# Reading an interface: a nanobody on a bacterial heptose bisphosphate phosphatase

The target is D,D-heptose 1,7-bisphosphate phosphatase from the Alteromonas/Salinimonas group, an enzyme that helps make a sugar precursor of bacterial lipopolysaccharide. The binder is a nanobody of 124 residues.

Target sequence: MKKALFLDRDGVINIDKGYVSRVSDFIFVEGIFKVIQRFCDKGMFPVIVTNQSGIGRGMYSEQEFAALSTWMQKQFQAHHLPTIPVYFCPHHPVEGKGQYKKLCNCRKPHAGMLLQAAADHNIDLTQSSLIGDSWRDIEAGENAGLKQLFYVSTNPLPATAIFNSNIKQVATVKEILSLPGCEV

Starting binder sequence: QVQLQESGGGLVQAGGSLRLSCAASGRTDSNAVTGWFRQAPGKEREFVAAISWSGRRTYDADSVKGRFAISRDNAKNTVYLQMNSLKPEDTAVYYCAASIFGTGVGLALNYQYWGQGTQVTVSS

Folding the sequences together gives this model.
Amino acid sequence: MKKALFLDRDGVINIDKGYVSRVSDFIFVEGIFKVIQRFCDKGMFPVIVTNQSGIGRGMYSEQEFAALSTWMQKQFQAHHLPTIPVYFCPHHPVEGKGQYKKLCNCRKPHAGMLLQAAADHNIDLTQSSLIGDSWRDIEAGENAGLKQLFYVSTNPLPATAIFNSNIKQVATVKEILSLPGCEV
Amino acid sequence: QVQLQESGGGLVQAGGSLRLSCAASGRTDSNAVTGWFRQAPGKEREFVAAISWSGRRTYDADSVKGRFAISRDNAKNTVYLQMNSLKPEDTAVYYCAASIFGTGVGLALNYQYWGQGTQVTVSS
């Protein structure tokens, strides 16, 4: 079974400007290529898991999202990274339009995208990690039973809930490279 | 980068069976699904079936449910479409495709890699 590194897109891979759908708005977060490479070198399988309610809200199409994602893969390749599979949730229970308006199990903090990726790629979730910049990402990782969660935020941690997962908070993605346990 | 090569197409009588193969070369473990689409003359390309990399999840279009079965052999990097109880309306060019997306599996726009297609003709 594989050990995975689950990655949020907005705020982890690209700078979060809200509803980023165009190449011209997609700016890679400092250090992310090195972070992904470090985890790949340790034998971890990278997977992107992203809430994309902009699709459901009608702000951009699935076709536009797919085109941006294909461009992003070419940038990974240019940095000697593998192609990274993408799981996305286009739904929103209130603001979604038509088929996209629903309560689903894939929108984080639900674990549905992580569980689906685990089934599809034969991933051991108990030996897997997640990098996210929103508390919803951390909750999705806990709900999936992940081993290690990296919370990229300067916000105070929410009032104590007992988590089975180990949580490490950093101010930036680049700082993950300096953490013990993420040592080379 | 994945290259896909279909084989096994041909002419078959209605009620007959045919098995299509899709051999993959290059890196396949980064694709979430591999599947089959078909296009009849004058019609839009339609989803037929898909299978996850692990083989644990399969997807079937309603029009082929119960008649077609998708499977894979990762030792051979090959995906198969077993087509049973064939009907004249199954006549089409069948395309193998692979996607990095584990979401939106039935949408052709989500597939990045495509084979050249193989003709299936079902005679009455």
């Amino acid at each position: 079974m594989k050990k995975a590194l689950f990655l949020d897109r907005d705020g982890v891979i690209n700078i979060d400007k809200g509803y980023v759908s165009r190449v011209s708005d997609f700016i890679f977060v400092e250090g992310i290529f090195k972070v992904i490479q470090r985890f790949c070198d340790k034998g971890m399988f990278p997977v992107i898991v992203t809430n994309q309610s902009g699709i459901g809200r009608g702000m951009y199409s699935e076709q536009e999202f797919a085109a941006l994602s294909t461009w992003m893969q070419k940038q990974f390749q240019a940095h000697h990274l593998p192609t990274i599979p993408v799981y996305f949730c286009p739904h929103h229970p209130v603001e979604g339009k038509g088929q996209y308006k629903k309560l689903c199990n894939c929108r984080k903090p639900h674990a549905g995208m992580l569980l689906q990726a685990a089934a599809d790629h034969n991933i051991d979730l108990t030996q897997s990690s997640l990098i996210g910049d929103s508390w919803r990402d951390i909750e999705a990782g806990e709900n999936a039973g992940l081993k290690q969660l990296f919370y990229v935020s300067t916000n105070p941690l929410p009032a104590t809930a007992i988590f089975n997962s180990n949580i490490k908070q950093v101010a930036t993605v680049k700082e993950i490279l300096s953490l013990p346990g993420c040592e080379v | 980068q994945v290259q896909l090569q279909e084989s096994g197409g041909g002419l078959v009588q209605a009620g007959g069976s045919l098995r299509l193969s899709c051999a993959a070369s290059g890196r396949t473990d980064s694709n979430a699904v591999t599947g089959w689409f078909r296009q009849a003359p004058g019609k839009e390309r339609e989803f037929v079936a898909a299978i996850s990399w692990s083989g644990r999840r399969t997807y079937d279009a309603d029009s082929v449910k119960g008649r077609f079965a998708i499977s894979r052999d990762n030792a051979k990097n090959t995906v198969y479409l077993q087509m049973n109880s064939l009907k004249p309306e199954d006549t089409a060019v069948y395309y193998c495709a692979a996607s990095i997306f584990g979401t939106g599996v039935g949408l052709a726009l989500n597939y990045q890699y495509w084979g050249q297609g193989t003709q299936v003709t079902v005679s009455s």

Numbering runs sequentially along each chain shown, not by an antibody scheme.

The starting binder meets three neighboring patches. CDR3 lies against a target helix (E62, F65, A66, S69, Q73) and a strand (V86, F88). CDR1 reaches target T83 and Y87. CDR2 covers target Q116, A119, D120, H121 and N122, with K2 close by. The site is thus greasy in the middle, with polar and charged groups around it.

The structures and the binding outcomes below all come from computer modelling; none has been measured. Each mutant is compared with the best design so far and replaces it only if predicted to bind better.

## 1. F101->Y with L107->H

Both mutations are in CDR3. Binder F101 packs on target F65, A66, S69, V86 and F88, while L107 only grazes E62.

With F101->Y and L107->H introduced, the predicted affinity of the binder for the target falls, and the starting design stays the best. Y101 gains H-bonds to S69 and to the backbone of A66 but no longer packs on F65. H107 still only grazes E62, and nearby L109 loses its packing there. Perhaps the added hydroxyl suits this greasy pocket poorly, though the pair leaves the blame unassigned.

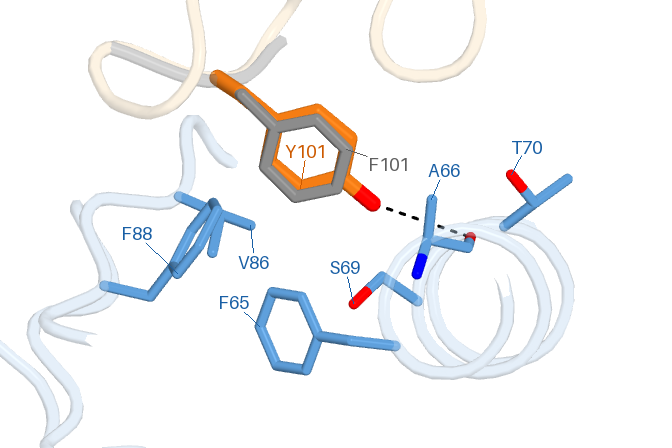
Close-up of F101->Y, with the old side chain gray, the new one orange and target residues including F65, A66, S69 and F88 blue. Dashes in these pictures mark polar contacts in a single prediction; a bond that most other predictions lack is treated as absent in the text.

## 2. S54->R

S54 is in CDR2. Its side chain H-bonds to the backbone of target A119 and D120, it packs on D120, and its own backbone H-bonds with that of D120.

The interface with the target after S54->R is modelled as much less stable, and the mutation is not kept. The model finds no placement it trusts, so there are no new contacts to read. Arginine's charge should suit acidic D120, so its bulk is the likelier problem.

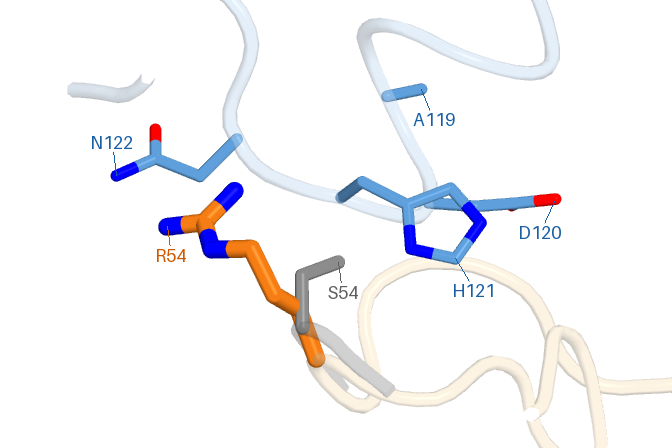
Close-up of S54->R beside target A119, D120, H121 and N122.

## 3. Y59->R with I100->L

Y59, in CDR2, lightly touches target Q116. I100, in CDR3, packs on Q73 and T83, and its backbone H-bonds with that of V86.

For the binder carrying Y59->R and I100->L, association with the target is predicted to be disfavored relative to the best design so far, which stands. L100 keeps every contact I100 had. R59 has no lasting contact, and the framework residue Q1 loses its H-bond to target Q77. These small losses may contribute, but they don't clearly explain the result.

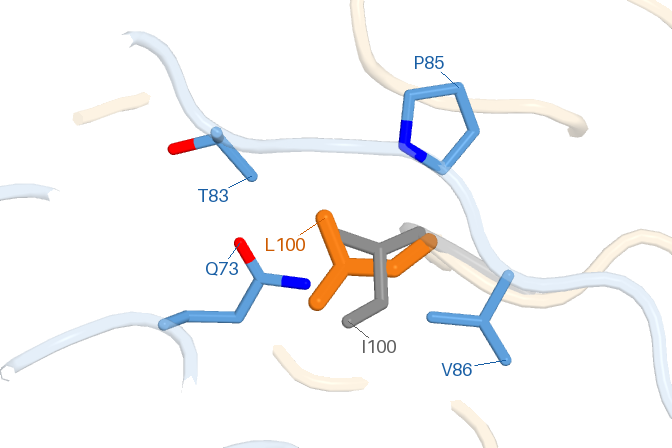
Close-up of I100->L with target Q73, T83, P85 and V86.

## 4. R27->Q with S52->Y

R27, in CDR1, brushes target P82. S52, in CDR2, packs on D120.

The binder with R27->Q and S52->Y is predicted to underperform the best design so far by a wide margin, so neither mutation is carried forward. Again the model settles on no trustworthy placement. Tyrosine is far larger than serine and may not fit beside D120, but the two mutations are not separated.

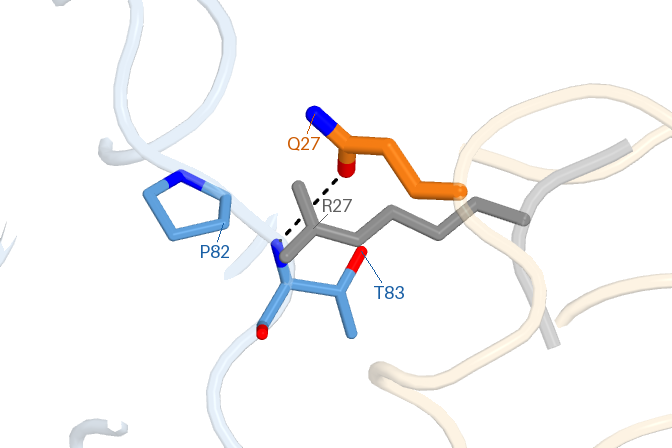
Close-up of R27->Q near target P82 and T83.

## 5. F101->D

This mutant returns to F101, the CDR3 residue packed among target F65, A66, S69, V86 and F88.

F101->D is predicted to make the binder bind the target far worse, and the best design so far is unchanged. No reliable pose emerges. The likely reason is simple: a negative charge replaces an aromatic ring in a mostly nonpolar pocket.

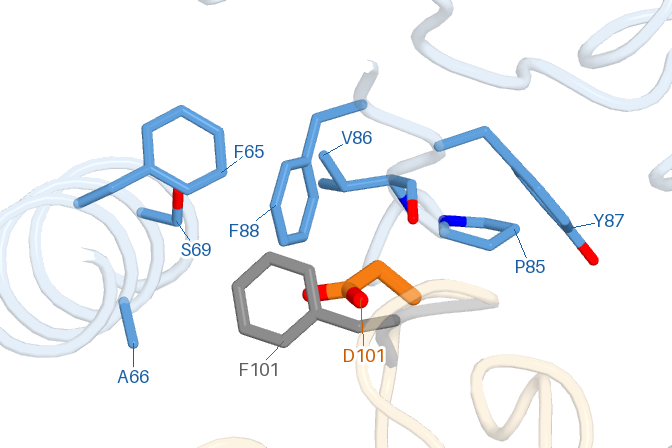
Close-up of F101->D, with the mutant laid onto the earlier design's pose, near target F65, A66, V86 and F88.

## 6. L109->V

L109 sits in CDR3 and packs on target E62 and Q63.

With L109->V, the predicted association of this binder with the target seems to improve, and V109 is carried forward. V109 packs on Q63 alone. Elsewhere, binder D29 forms a salt bridge with K2, and N110 an H-bond to E62. Perhaps the smaller side chain leaves room for polar partners at E62.

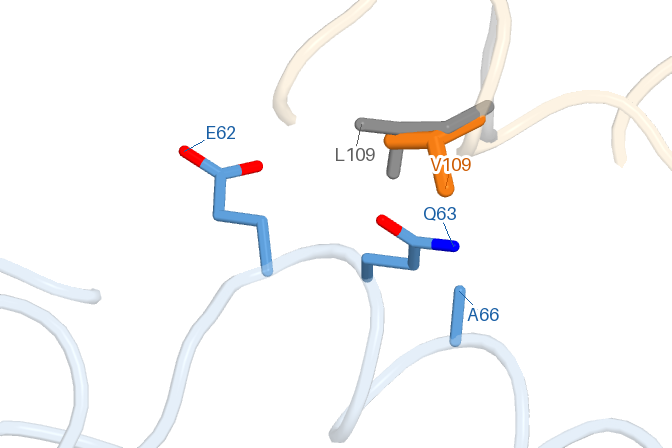
Close-up of L109->V with target E62, Q63 and A66.

## 7. D29->Y with S30->F

Both are in CDR1. D29 holds its new salt bridge with target K2. The S30 side chain H-bonds to the backbone of T83 and packs on T83.

With D29->Y and S30->F introduced, the predicted affinity of the binder for the target falls sharply, and both mutations are dropped. Y29 makes only slight contact with K2, F45 and H121. F30 packs on F45 and T83, and R57 now packs on A119. The added aromatic contact seems not to repay the lost polar links, though which mutation matters more is unknown.

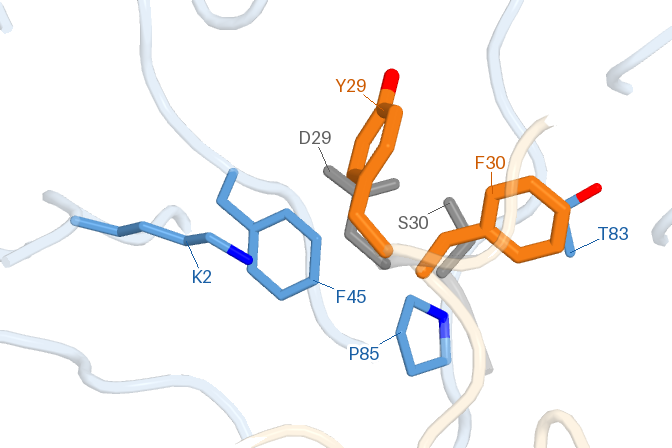
Close-up of D29->Y and S30->F around target K2, F45, T83 and P85.

## 8. N110->R

N110, in CDR3, H-bonds to target E62.

The interface with the target after N110->R is modelled as less stable, and N110 stays. Yet R110 forms a salt bridge with E62 and packs on F88, and R27 now packs on P82. The one listed loss is T103's packing on F88. Arginine may be crowding that neighbor, but the contacts alone don't explain the outcome.

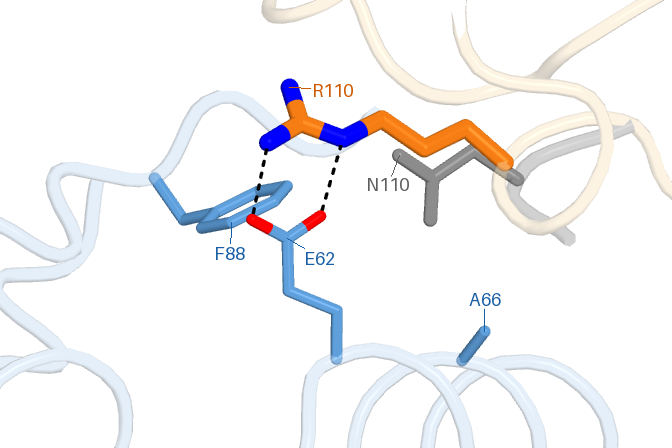
Close-up of N110->R with target E62, A66 and F88.

## 9. N110->L

The same CDR3 position is tested again, starting from the N110 H-bond to target E62.

For the binder carrying N110->L, association with the target is predicted to be favored over the best design so far, and L110 is carried forward. L110 gives up the H-bond and packs on E62 and F88, while D29 loses its salt bridge with K2. An uncharged, greasy side chain probably suits the aromatic ring of F88.

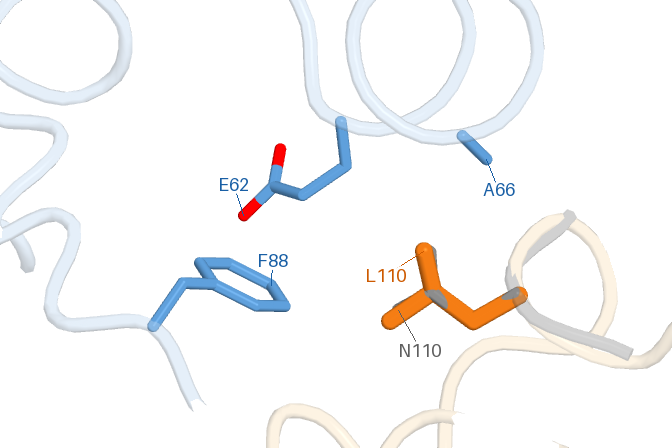
Close-up of N110->L with target E62, A66 and F88.

## 10. S52->L with S54->R

Both are in CDR2. S52 packs on target D120. S54 H-bonds to the backbone of A119 and D120 and packs on D120, and its backbone H-bonds with that of D120.

The binder with S52->L and S54->R is predicted to underperform the best design so far by a large margin, so both serines remain. L52 still packs on D120, but R54 only grazes K2. I100 gains packing on S69, while R57 loses Q116 and V109 loses Q63. Losing the S54 contacts is a likely cause, in line with the earlier S54->R mutant; the effect of S52->L is not isolated.

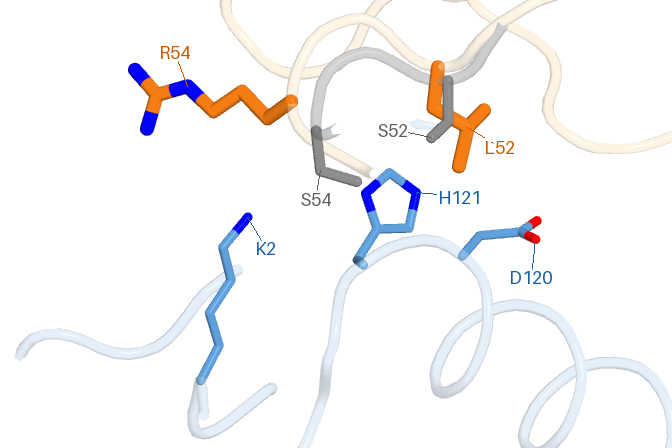
Close-up of S52->L and S54->R near target K2, D120 and H121, with the old binder laid onto the new pose.

## 11. F101->L

F101 still packs on target F65, A66, S69, V86 and F88.

F101->L is predicted to make the binder bind the target worse, and F101 is retained. L101 keeps A66, V86 and F88 but loses F65 and S69. L107, which had come to pack on E62, loses that contact too. Leucine is greasy but smaller and not aromatic, so it probably fills the pocket less well.

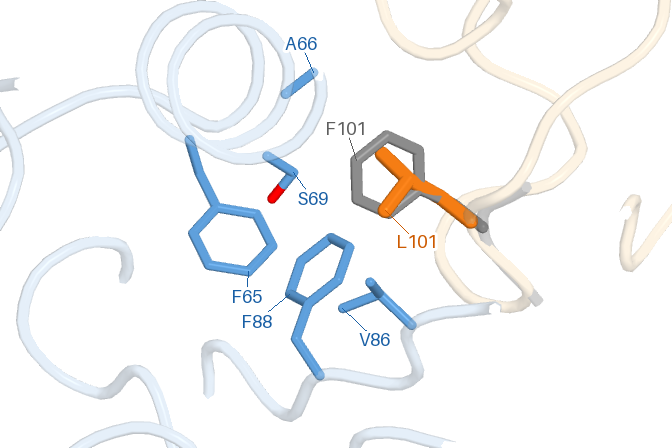
Close-up of F101->L with target F65, A66, S69, V86 and F88.

## 12. G102->W

G102, in CDR3, has no side chain to offer; its backbone H-bonds with that of target V86.

With G102->W, the predicted association of this binder with the target seems to deteriorate badly, and the glycine stays. W102 keeps the backbone H-bond and packs on P85, Y87, D120 and H121. N31 takes over the H-bond to the backbone of T83 and packs on T83 and P85, while S30 loses its T83 contacts and S52 its packing on D120. The large ring system probably displaces these neighbors.

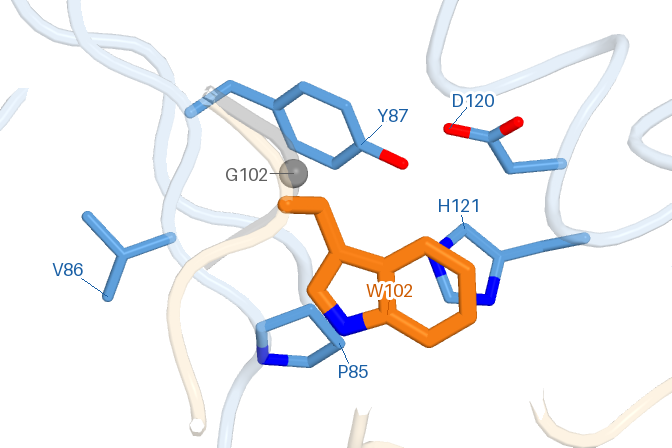
Close-up of G102->W among target P85, V86, Y87, D120 and H121.

## 13. S54->D

S54 has the same contacts as before: H-bonds to the backbone of target A119 and D120, a backbone pairing with D120, and packing on D120.

With S54->D introduced, the predicted affinity of the binder for the target falls, and S54 is kept. D54 packs on H121 and makes none of the serine's listed contacts. Aspartate is only a little larger than serine, so repulsion between its negative charge and D120 is a plausible reason.

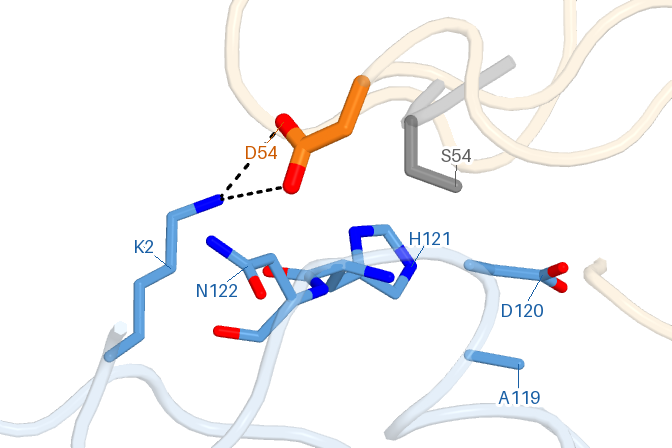
Close-up of S54->D with target K2, A119, D120, H121 and N122.

## 14. A32->P with L107->R

A32, in CDR1, packs on target Y87. L107, in CDR3, packs on E62.

The interface with the target after A32->P and L107->R is modelled as more stable, and both mutations are carried forward. P32 packs on P85, Y87 and H121, and R107 forms a salt bridge with E62. The D29 backbone H-bonds to H121, and I100 packs on S69. In exchange, the S54 side chain loses its H-bond to the backbone of D120, and V109 its packing on Q63. Wider nonpolar contact and paired charges could both help, but their shares are unknown.

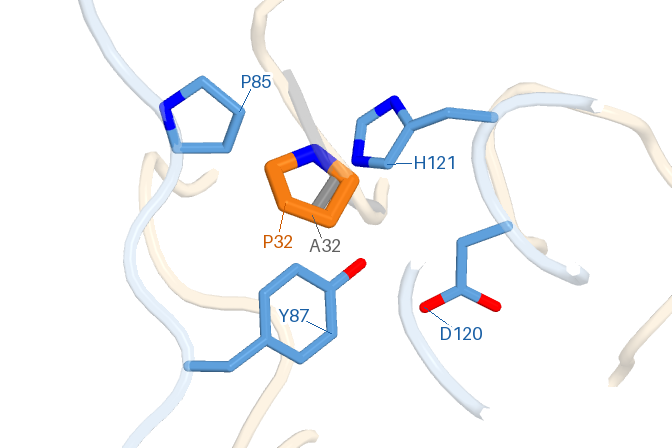
Close-up of A32->P with target P85, Y87, D120 and H121.

## 15. Y113->D

Y113, in CDR3, lightly touches target T83.

For the binder carrying Y113->D, association with the target is predicted to be about on par with the best design so far, so the tyrosine stays. D113 has no lasting contact. Little was at stake here, which probably explains the small effect.

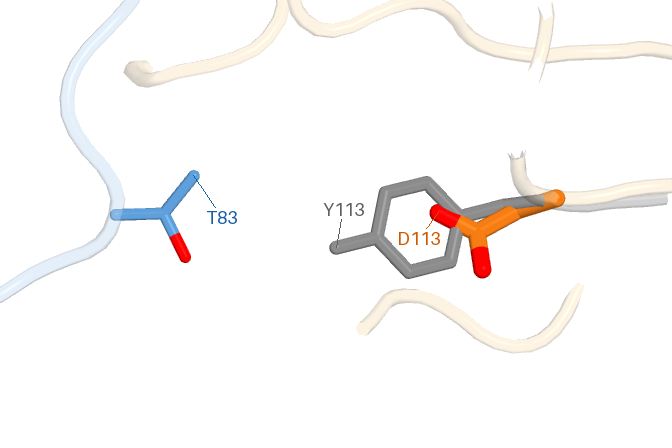
Close-up of Y113->D near target T83.

## 16. S30->G with W53->G

S30, in CDR1, H-bonds to the backbone of target T83 and packs on T83. W53, in CDR2, packs on H121.

The binder with S30->G and W53->G is predicted to underperform the best design so far, and neither glycine is kept. G30 only skims T83, P85 and H121, and G53 skims D120. S54 regains its H-bond to the backbone of D120 but loses its packing there, R57 packs on A119, and Y59 H-bonds to Q116. The D29 backbone H-bond to H121 is lost, as is P32's packing on Y87. Removing two side chains probably costs more contact than these gains return, but the two losses can't be told apart.

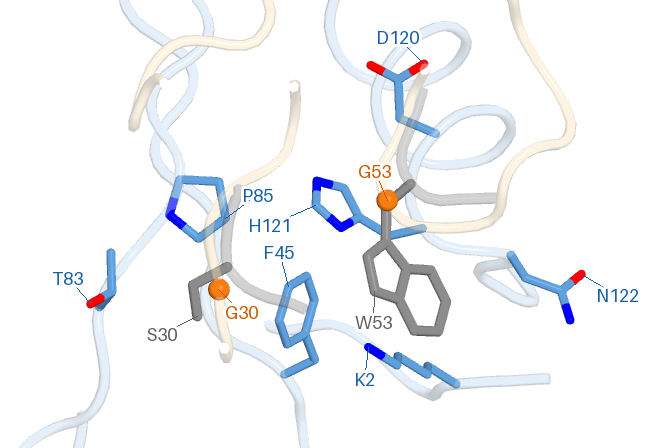
Close-up of S30->G and W53->G with target K2, T83, P85, D120 and H121.

## 17. P32->L

P32, in CDR1, packs on target P85, Y87 and H121.

P32->L is predicted to make the binder bind the target worse, and P32 stays. L32 only grazes T83. The D29 backbone H-bond to H121, the S30 H-bond to the backbone of T83 and S54's packing on D120 all disappear. R27 gains an H-bond to the backbone of L81, and V109 packs on Q63 again. Leucine is nonpolar too, so greasiness alone seems not to be enough here; shape probably matters.

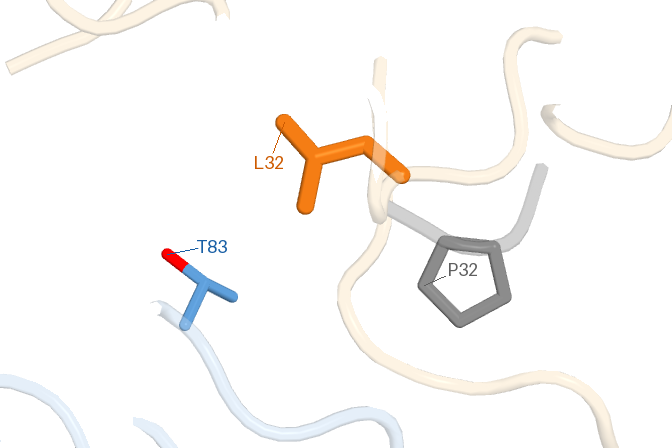
Close-up of P32->L near target T83, with the old binder laid onto the new pose.

## 18. I100->F with R107->G

Both are in CDR3. I100 packs on target S69, Q73 and T83, and its backbone H-bonds with that of V86. R107 holds its salt bridge with E62.

With I100->F and R107->G, the predicted association of this binder with the target seems to hold at about the same level, and the best design so far is not replaced. F100 keeps those contacts and adds packing on T70 and V86. G107 touches nothing lastingly, while V109 packs on Q63. The larger ring may offset the lost salt bridge, but the pair doesn't isolate either effect.

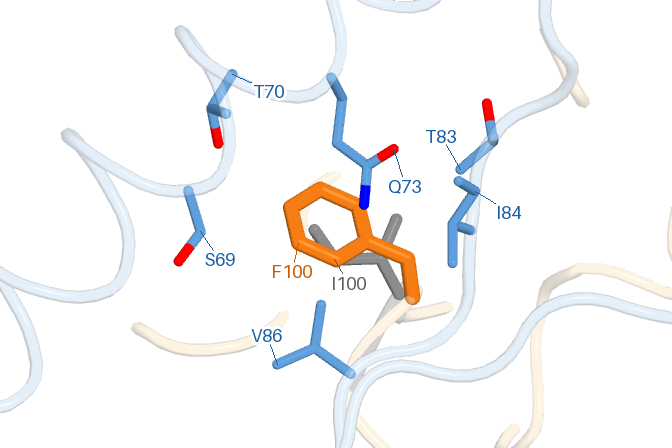
Close-up of I100->F with target S69, T70, Q73, T83, I84 and V86.

## The overall best design

The overall best is the binder from mutant 14, carrying A32->P, L107->R, L109->V and N110->L. It is predicted to bind far better than the starting design.

Final binder sequence: QVQLQESGGGLVQAGGSLRLSCAASGRTDSNPVTGWFRQAPGKEREFVAAISWSGRRTYDADSVKGRFAISRDNAKNTVYLQMNSLKPEDTAVYYCAASIFGTGVGRAVLYQYWGQGTQVTVSS

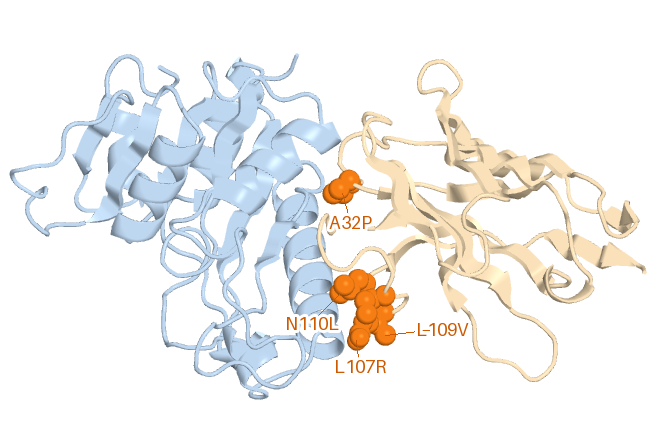
The whole final complex, with the target pale blue, the binder pale orange and the side chains that differ from the start shown as orange spheres.

## What this target wants from a binder

The predictions favor a large aromatic side chain at binder position 101, set among target F65, A66, S69, V86 and F88. Leucine and aspartate both do worse there; tyrosine also does worse, but only in a paired test. Next to it, G102 should stay small, with its backbone paired to V86.

At position 54 the predictions favor a small, uncharged polar residue against A119 and D120, since both arginine and aspartate lose ground. S30 and W53 appear useful against T83 and H121, but were only changed alongside other residues.

Position 32 favors proline over leucine against P85, Y87 and H121; its gain over alanine came together with L107->R. Position 110 favors greasy leucine against E62 and F88, over both asparagine and arginine, and position 109 favors valine over leucine. A positive charge at 107 can pair with E62, but its own value remains unproven. Position 100 accepts a nonpolar side chain, though no test isolates the best one. Position 113 appears to matter little.

What to avoid, on these predictions, is charge in the central pocket, bulk at 102, and arginine or aspartate at 54. New contacts alone are no guarantee: R110 and W102 both gain some, yet both are predicted to bind worse.